Scientist: The target is a bacterial DUF5069 domain-containing protein: MDLTKHAPRSVYDTLGGMRFLPRAIDKMRAEIAGTHGEYNARTGFGTRLFDLLGVDADGFEAIVRAHDTDDGVLEGLLAHKHPSVEAVAVFNHQVESWPEGNPEAQERHRTMLEKAGLGHRTDIVTMADRLDLDDGRDVPHGGHLGKGLAKH

The starting design is a 68-residue minibinder: SALEDFLEAVSLIQSASGFEFLYKKLLSPKAKTEIFTPKEYEIALKALEKYKEEYEKNKDEIDNFEDK

The predicted pose of the binder on its target:
């Protein structure tokens, strides 16, 4: 995977019912190959995915190295730890809603949109939607899950 | 067990919205009467309140929350 030429999969993509996991695999494959560019497979919100899976960045890397396919990586992760339905649900909810409920993070989110020339998109209130825009994906008015629309 | 699964989810609360998500589930009539015994319910509620307090004290690890 060459992330200097293509974006990783969206935060919204799922593998094994877990948001973010396809994106994390893309970033780790690119880091192993030395083609990750500005993307970082070891930091940021992706570390919350590692918490869910009971690994650290090195543990995640080891499993990605051991398998050529997404299904193989998923099998390896679940063999190490199989998160409960409830754990996956709270993780997915947090991925889909961040930075909801954190005024300091919300301000930083707005600043990041402004710096990207996207300050006019006042309807984009989540990290997941901002990252999709950053990656060159279309994002509908109010975001993919409608969280930027009035009244949720 | 249902309690063990819930406590695992509580340990993964890393945002106010995550807390509210689990708190809503715990307040449902099914949680109080069908899913948990009264003792289990008390343990689950205490675990949520404890994690809320710990989260509020430590919430500002902002640099670790942004992805690229």
């Amino acid at each position: 995977m060459d992330l200097t030429k293509h974006a990783p999969r969206s935060v919204y993509d799922t593998l094994g019912g877990m948001r973010f996991l396809p994106r994390a695999i893309d970033k780790m494959r690119a880091e192993i190959a030395g083609t990750h560019g500005e993307y970082n497979a070891r930091t940021g919100f992706g570390t919350r995915l590692f918490d869910l899976l009971g690994v650290d960045a090195d543990g995640f890397e080891a499993i990605v190295r051991a398998h050529d396919t997404d299904d193989g990586v998923l099998e390896g992760l679940l063999a190490h730890k199989h998160p409960s339905v409830e754990a996956v649900a709270v993780f997915n909810h947090q991925v889909e809603s961040w930075p909801e409920g954190n005024p300091e993070a919300q301000e930083r989110h707005r600043t990041m949109l402004e710096k990207a020339g996207l300050g006019h998109r006042t309807d984009i209130v989540t990290m997941a939607d901002r990252l999709d825009l950053d990656d060159g994906r279309d994002v509908p008015h109010g975001g993919h899950l409608g969280k930027g629309l009035a009244k949720h | 067990s249902a309690l063990e699964d819930f406590l695992e989810a509580v340990s993964l609360i890393q945002s106010a919205s995550g807390f509210e998500f689990l708190y809503k589930k715990l307040l449902s009539p099914k949680a109080k009467t069908e899913i948990f015994t009264p003792k289990e319910y008390e343990i689950a509620l205490k675990a949520l309140e404890k994690y809320k307090e710990e989260y509020e004290k430590n919430k500002d690890e902002i640099d670790n929350f942004e992805d690229k």

Where do they meet?

Colleague: The binder's first two helices and their connecting loop lie along the target's Ser84 to Trp98, while its tail reaches the target's Lys27 and Phe45. These structures, like all the effects on binding, are a model's informed guesses rather than measurements. Each variant is compared with the best design so far. Mutated positions are the binder's, and the partners they touch are the target's.

Scientist: Loop residue Ser15 hydrogen-bonds to Gln94 and touches Trp98, and Leu22 rests on Val90. What about serine 15 to histidine with leucine 22 to tyrosine?

Colleague: The pair is predicted to be very harmful, leaving no reliable binding pose. Either larger ring might crowd the interface.

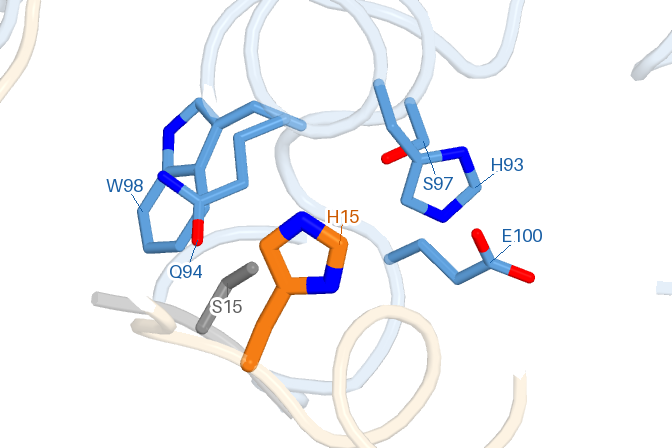
Serine 15 to histidine near Gln94 and Trp98, with the old side chain gray, the new one orange and target residues blue. These views use one predicted model apiece and draw its polar contacts as dashes; the text follows the consensus of the predictions, so the two can differ.

Scientist: And glutamate 8 to valine with lysine 59 to tyrosine? Glu8 forms a salt bridge with Lys81 and hydrogen-bonds to Ser84, while Lys59 grazes Asn102.

Colleague: The calculation strongly disfavors them and cannot place the binder confidently. Valine cannot make glutamate's polar contacts, a plausible cause, though the tyrosine may contribute.

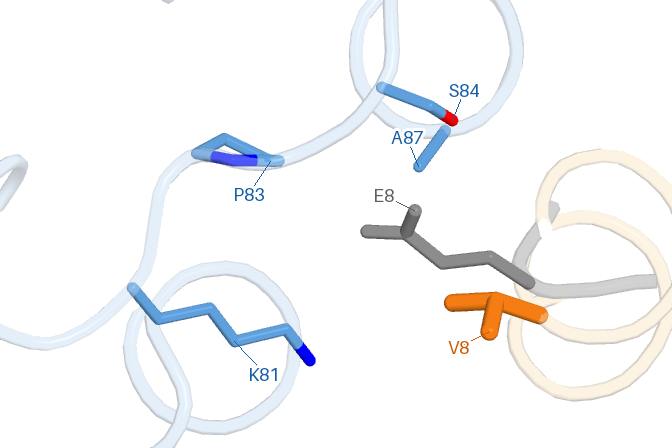
Glutamate 8 to valine near Lys81 and Ser84.

Scientist: Gln14 lies against Arg48 and hydrogen-bonds to Asp51, whereas Asp63 has no lasting partner. How about glutamine 14 to lysine with aspartate 63 to glutamate?

Colleague: That is predicted to be beneficial, and both carry forward. Lys14 forms a salt bridge with Asp51, and the longer Glu63 reaches Trp98 and hydrogen-bonds to Asn102. Either charge pairing or extra reach could explain it.

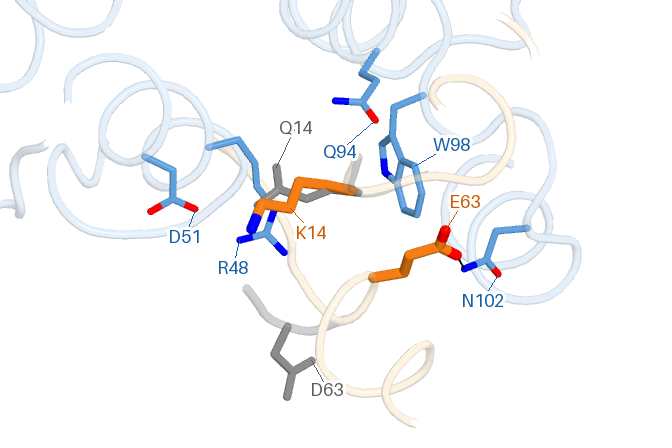
Glutamine 14 to lysine and aspartate 63 to glutamate, with Arg48, Asp51, Trp98 and Asn102.

Scientist: Ile62 hydrogen-bonds to Arg48 through its backbone. Suppose we combine isoleucine 62 to glutamate with glutamate 63 to aspartate, shortening the residue beside Trp98 and Asn102?

Colleague: This is predicted to be neutral, so neither is kept. Glu62 only brushes Arg48, Asp63 only brushes Arg108, and the binder's Lys14 loses its salt bridge. Those earlier contacts seem dispensable.

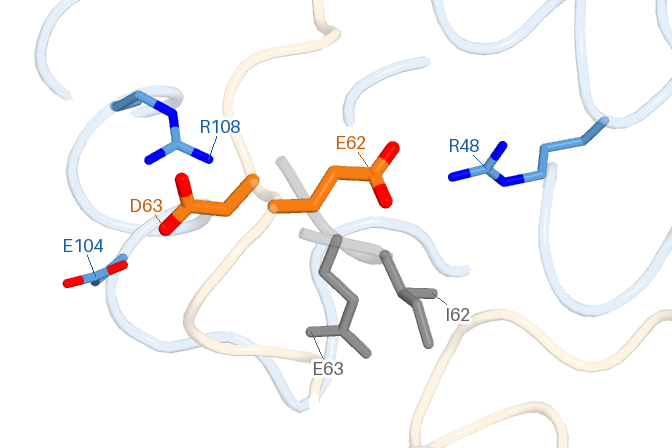
Isoleucine 62 to glutamate and glutamate 63 to aspartate near Arg48 and Arg108, with the old binder laid onto the new pose.

Scientist: Ile13 lightly touches Val90 and Gln94, and Ser17 hydrogen-bonds to His93 and Ser97. What of isoleucine 13 to proline with serine 17 to aspartate?

Colleague: The predicted effect is strongly negative, with no dependable pose. Proline might distort the loop, or aspartate might be repelled by the target's Glu100.

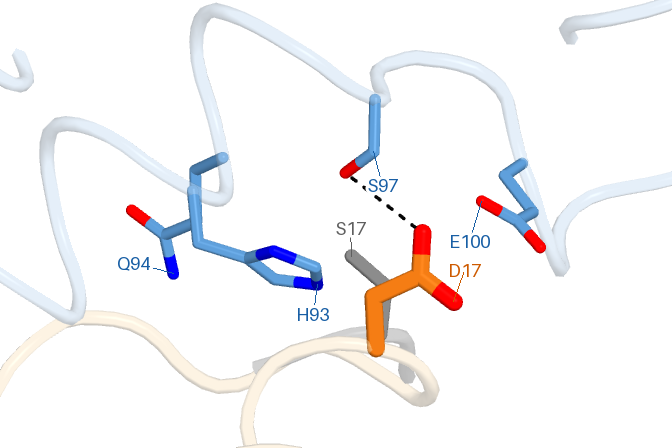
Serine 17 to aspartate near His93, Ser97 and Glu100.

Scientist: Phe21, in the second helix, sits against Ala89, Val90 and His93. What does phenylalanine 21 to tryptophan do?

Colleague: It is predicted to be very damaging. Tryptophan touches the same residues, so the contacts don't explain it. Perhaps the larger ring fits poorly.

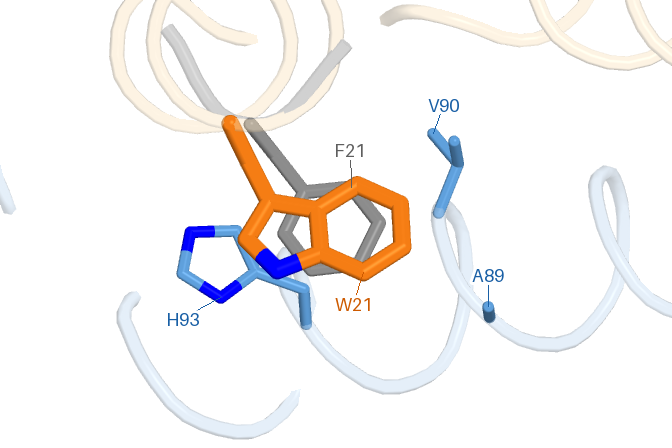
Phenylalanine 21 to tryptophan beside Ala89, Val90 and His93.

Scientist: Back to Ser15, against Gln94 and Trp98. What about serine 15 to threonine?

Colleague: It is predicted to be helpful and joins the best design so far. Threonine keeps serine's contacts, while the binder's Ser17 and Glu66 gain hydrogen bonds to the target's His93 and Gly44. The added methyl may steady the loop without sacrificing the hydroxyl.

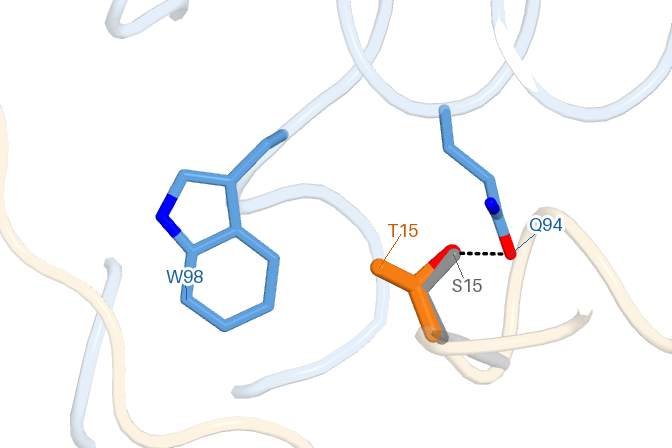
Serine 15 to threonine beside Gln94 and Trp98.

Scientist: With Thr15 bonded to Gln94 and Glu63 to Asn102, how does threonine 15 to valine fare alongside glutamate 63 to aspartate?

Colleague: The pair is predicted to be highly deleterious. Valine retains the backbone bond to Gln94 but loses the side-chain one, and the binder's Ser17 lets go of His93. Asp63 merely grazes Arg108, as it does in a tolerated variant, so the missing hydroxyl is the likelier cause.

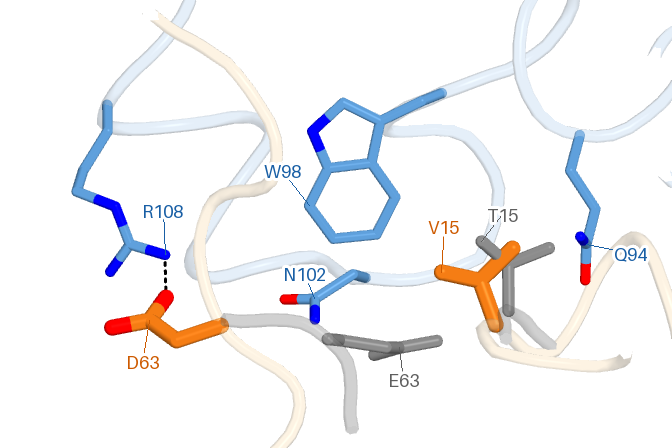
Threonine 15 to valine and glutamate 63 to aspartate, with Gln94, Trp98, Asn102 and Arg108.

Scientist: Gly18 makes only glancing contact with Val90, His93 and Gln94. And glycine 18 to asparagine?

Colleague: It is strongly disfavored by the calculation. Asn18 touches Val90 and hydrogen-bonds to Gln94, but the binder's Lys14 and Thr15 lose their backbone bonds to Gln94. The new side chain probably displaces the loop.

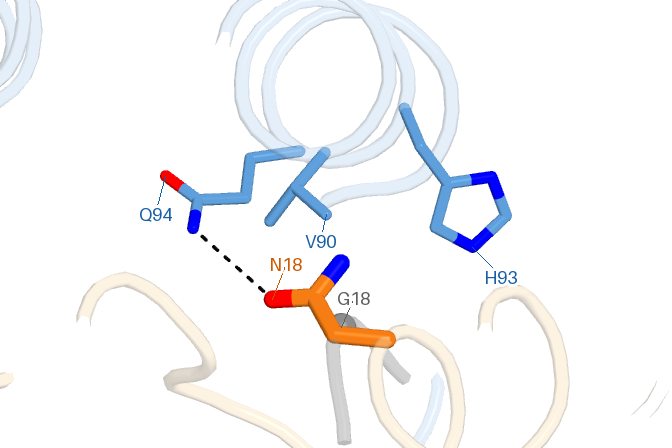
Glycine 18 to asparagine near Val90, His93 and Gln94.

Scientist: In the tail, Phe65 contacts Gly44, Phe45 and Trp98. What happens with phenylalanine 65 to tyrosine?

Colleague: It is predicted to be harmless, without gain, so phenylalanine stays. Tyrosine keeps Phe45 and Trp98 and trades Gly44 for Arg48, suggesting that either ring suits this patch.

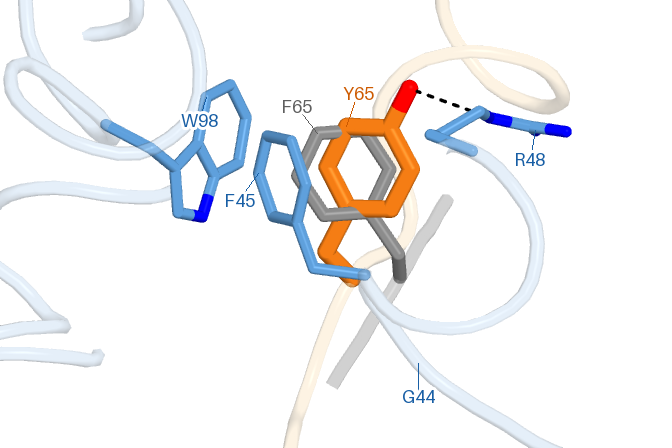
Phenylalanine 65 to tyrosine among Gly44, Phe45, Arg48 and Trp98.

Scientist: Glu63 still meets Trp98 and Asn102. How about glutamate 63 to tyrosine?

Colleague: That is predicted to be tolerated, but no better, and is not kept. Tyrosine finds no stable partner, while the binder's Lys68 gains salt bridges with the target's Glu38 and Asp134. The tail may compensate by rearranging.

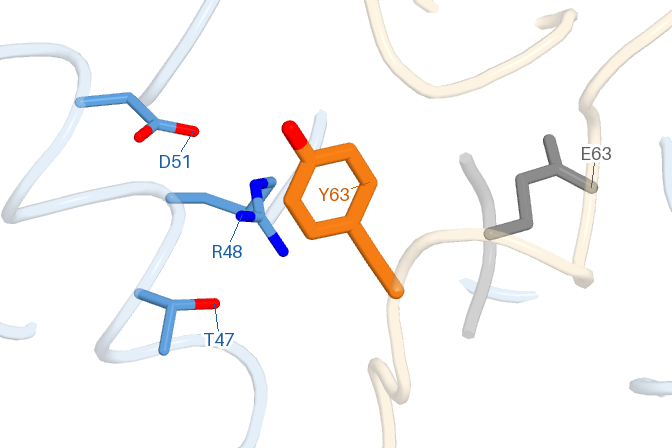
Glutamate 63 to tyrosine near Thr47, Arg48 and Asp51, with the old binder laid onto the new pose.

Scientist: Leu12 nestles against Asp51, Leu52 and Ala87, and Ile62 has its backbone bond to Arg48. What about leucine 12 to methionine with isoleucine 62 to tryptophan?

Colleague: They are predicted to be advantageous, and both carry forward, although the binder's Lys14 loses its salt bridge. Met12 keeps leucine's contacts and adds Val90, while Trp62 keeps the backbone bond. Flexible methionine may fill this largely nonpolar patch better, but neither mutation is isolated.

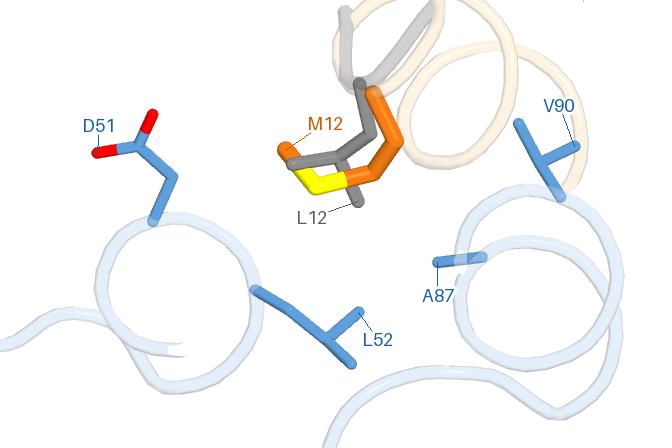
Leucine 12 to methionine among Asp51, Leu52, Ala87 and Val90.

Scientist: Leu22 rests on Val90. What does leucine 22 to phenylalanine do?

Colleague: It is predicted to be neutral, and leucine stays. The ring only skims Val90, while the binder's Met12 and Leu26 pick up the target's Phe91 and Glu86. The shifts may cancel.

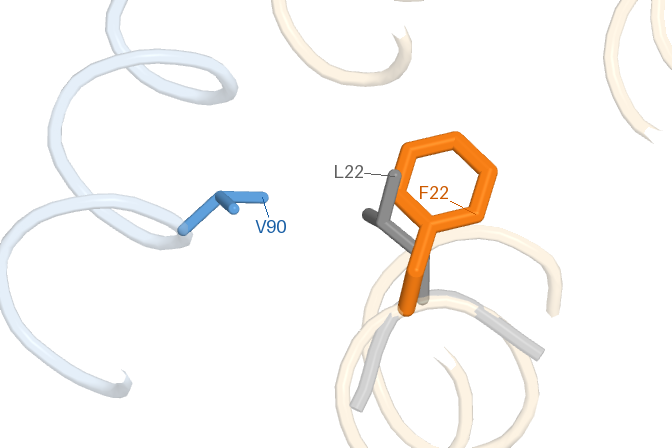
Leucine 22 to phenylalanine beside Val90.

Scientist: Asp5 touches Ser84, close to the like-charged Glu86, and Lys14 lies along Arg48. And aspartate 5 to threonine with lysine 14 to glutamate?

Colleague: The predicted effect is strongly negative. Glu14 gains a salt bridge with Arg48 but sits near Asp51, which the binder's Met12 stops touching. Thr5 loses a backbone bond to Ser84. Repulsion from Asp51 is plausible, though either mutation could be responsible.

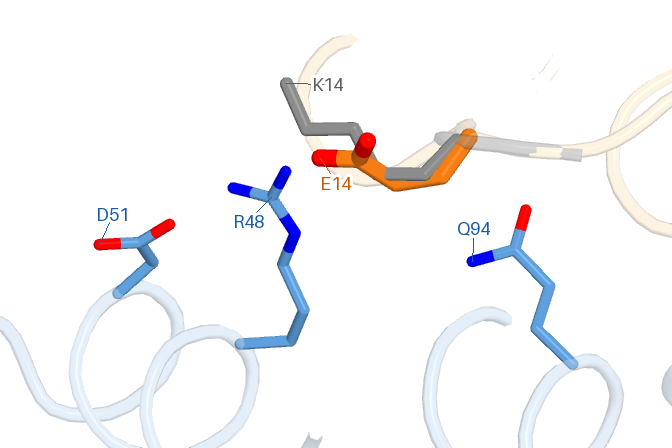
Lysine 14 to glutamate near Arg48, Asp51 and Gln94.

Scientist: Glu8 pairs with Lys81, hydrogen-bonds to Ser84 and touches Ala87. What about glutamate 8 to lysine?

Colleague: It is predicted to be harmful. Lys8 keeps only faint contact with Ser84. Together with the valine variant, this suggests that the target's Lys81 and Ser84 prefer an acidic hydrogen-bond acceptor.

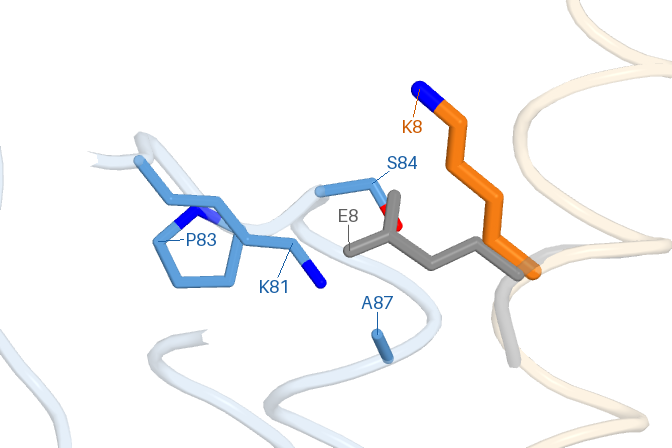
Glutamate 8 to lysine near Lys81, Ser84 and Ala87.

Scientist: Ala9 sits against Glu86, and Ala16 grazes Gly101. How about alanine 9 to phenylalanine with alanine 16 to glycine?

Colleague: They are predicted to be very damaging, and no trustworthy pose emerges. The ring may lack room, or glycine may loosen the start of the binder's second helix.

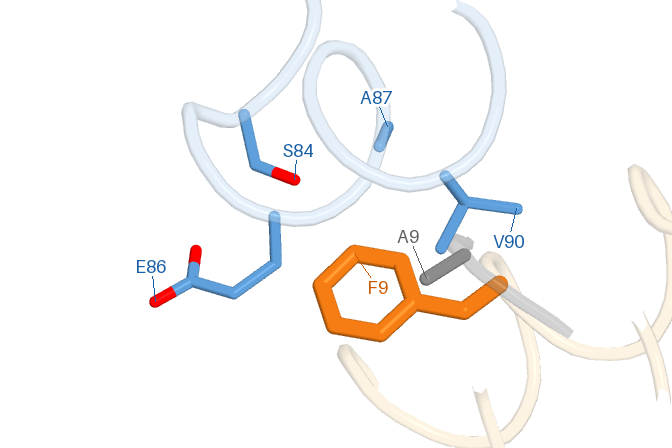
Alanine 9 to phenylalanine near Glu86, Ala87 and Val90.

Scientist: Returning to Phe21, on Ala89, Val90 and His93, what about phenylalanine 21 to leucine?

Colleague: It is predicted to be tolerated, with no advantage, so phenylalanine stays. Leucine loses Ala89 but keeps Val90 and His93. A medium-sized hydrophobic side chain apparently suffices, aromatic or not.

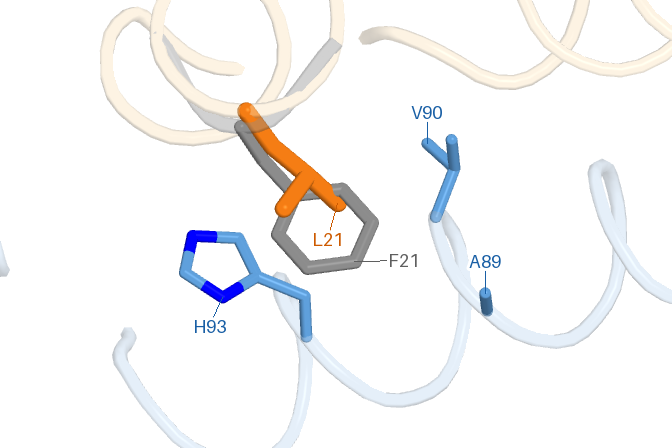
Phenylalanine 21 to leucine beside Ala89, Val90 and His93.

Scientist: Lys39, in the fourth helix, has no persistent contact with the target. What does lysine 39 to glutamate do?

Colleague: It is favored by the calculation and kept. Glu39 has no partner either. The binder's Asp67 gains contact with the target's Phe45, and its Asp60 is no longer close to the target's like-charged Glu104. Any effect seems indirect, and the contacts don't settle why.

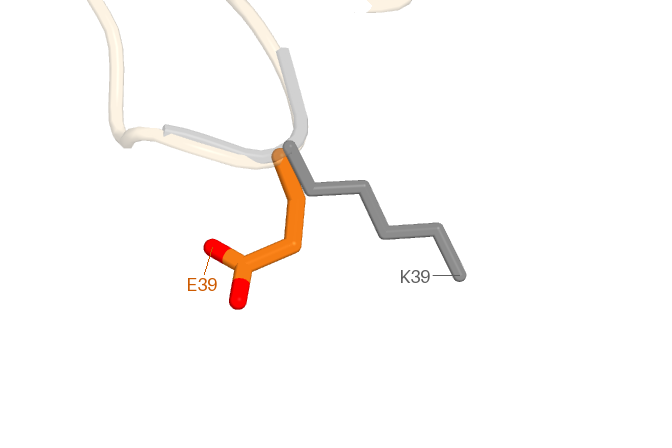
Lysine 39 to glutamate, with no target residue close enough to draw.

Scientist: With Ala9 against Glu86 and Phe21 on Ala89, Val90 and His93, what about alanine 9 to arginine with phenylalanine 21 to histidine?

Colleague: The pair is predicted to be highly deleterious, with no credible pose. Arginine may be too bulky despite Glu86's opposite charge, or histidine too polar for Val90.

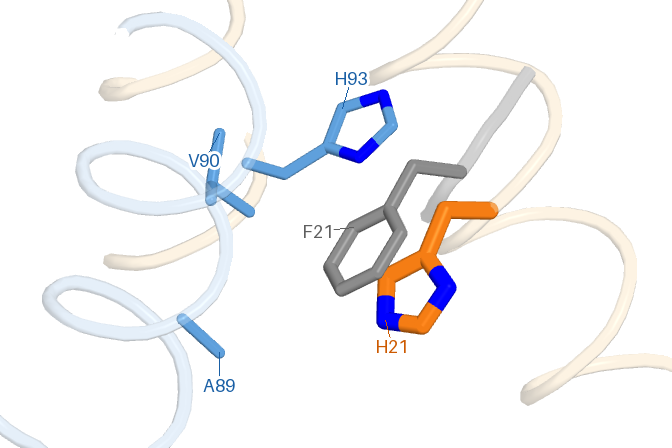
Phenylalanine 21 to histidine near Ala89, Val90 and His93, with the variant laid onto the earlier design's pose.

Scientist: Which design is best overall?

Colleague: The one with Met12, Lys14, Thr15, Glu39, Trp62 and Glu63. It is predicted to be far better than the start, with a confidently modelled interface: SALEDFLEAVSMIKTASGFEFLYKKLLSPKAKTEIFTPEEYEIALKALEKYKEEYEKNKDEWENFEDK

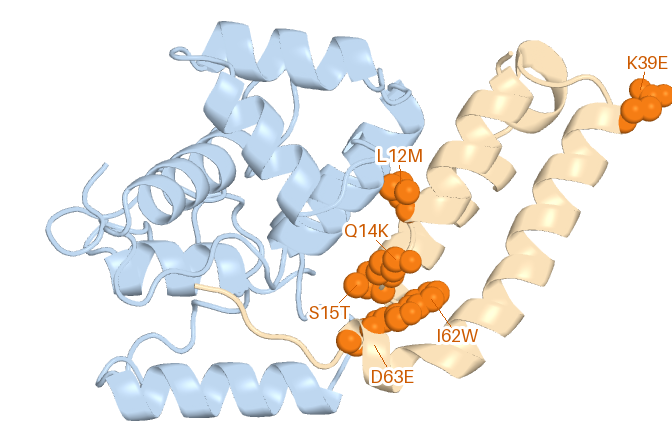
The final complex, with the target pale blue, the binder pale orange and side chains that differ from the start as orange spheres.

Scientist: So what does this target want from a binder?

Colleague: The predictions favor backbone hydrogen bonds from binder positions 12, 14 and 15 to the target's Gln94, with threonine's hydroxyl at 15 and glycine at 18 leaving room. Ser17 adds bonds to His93 and Ser97, and glutamate at 8 suits Lys81 and Ser84. Around the target's Val90, they favor hydrophobic side chains: methionine at 12, phenylalanine or leucine at 21 and 22. In the tail, either phenylalanine or tyrosine at 65 fits against Phe45 and Trp98, and Asp67 pairs with the target's Lys27. Positions 62 and 63 look permissive, and glutamate is preferred at 39 for unclear reasons.

They disfavor lysine at 8, asparagine at 18 and tryptophan at 21. Paired mutations also caution, less certainly, against bulk at 9, proline at 13, acids at 14 or 17, and losing the hydroxyl at 15.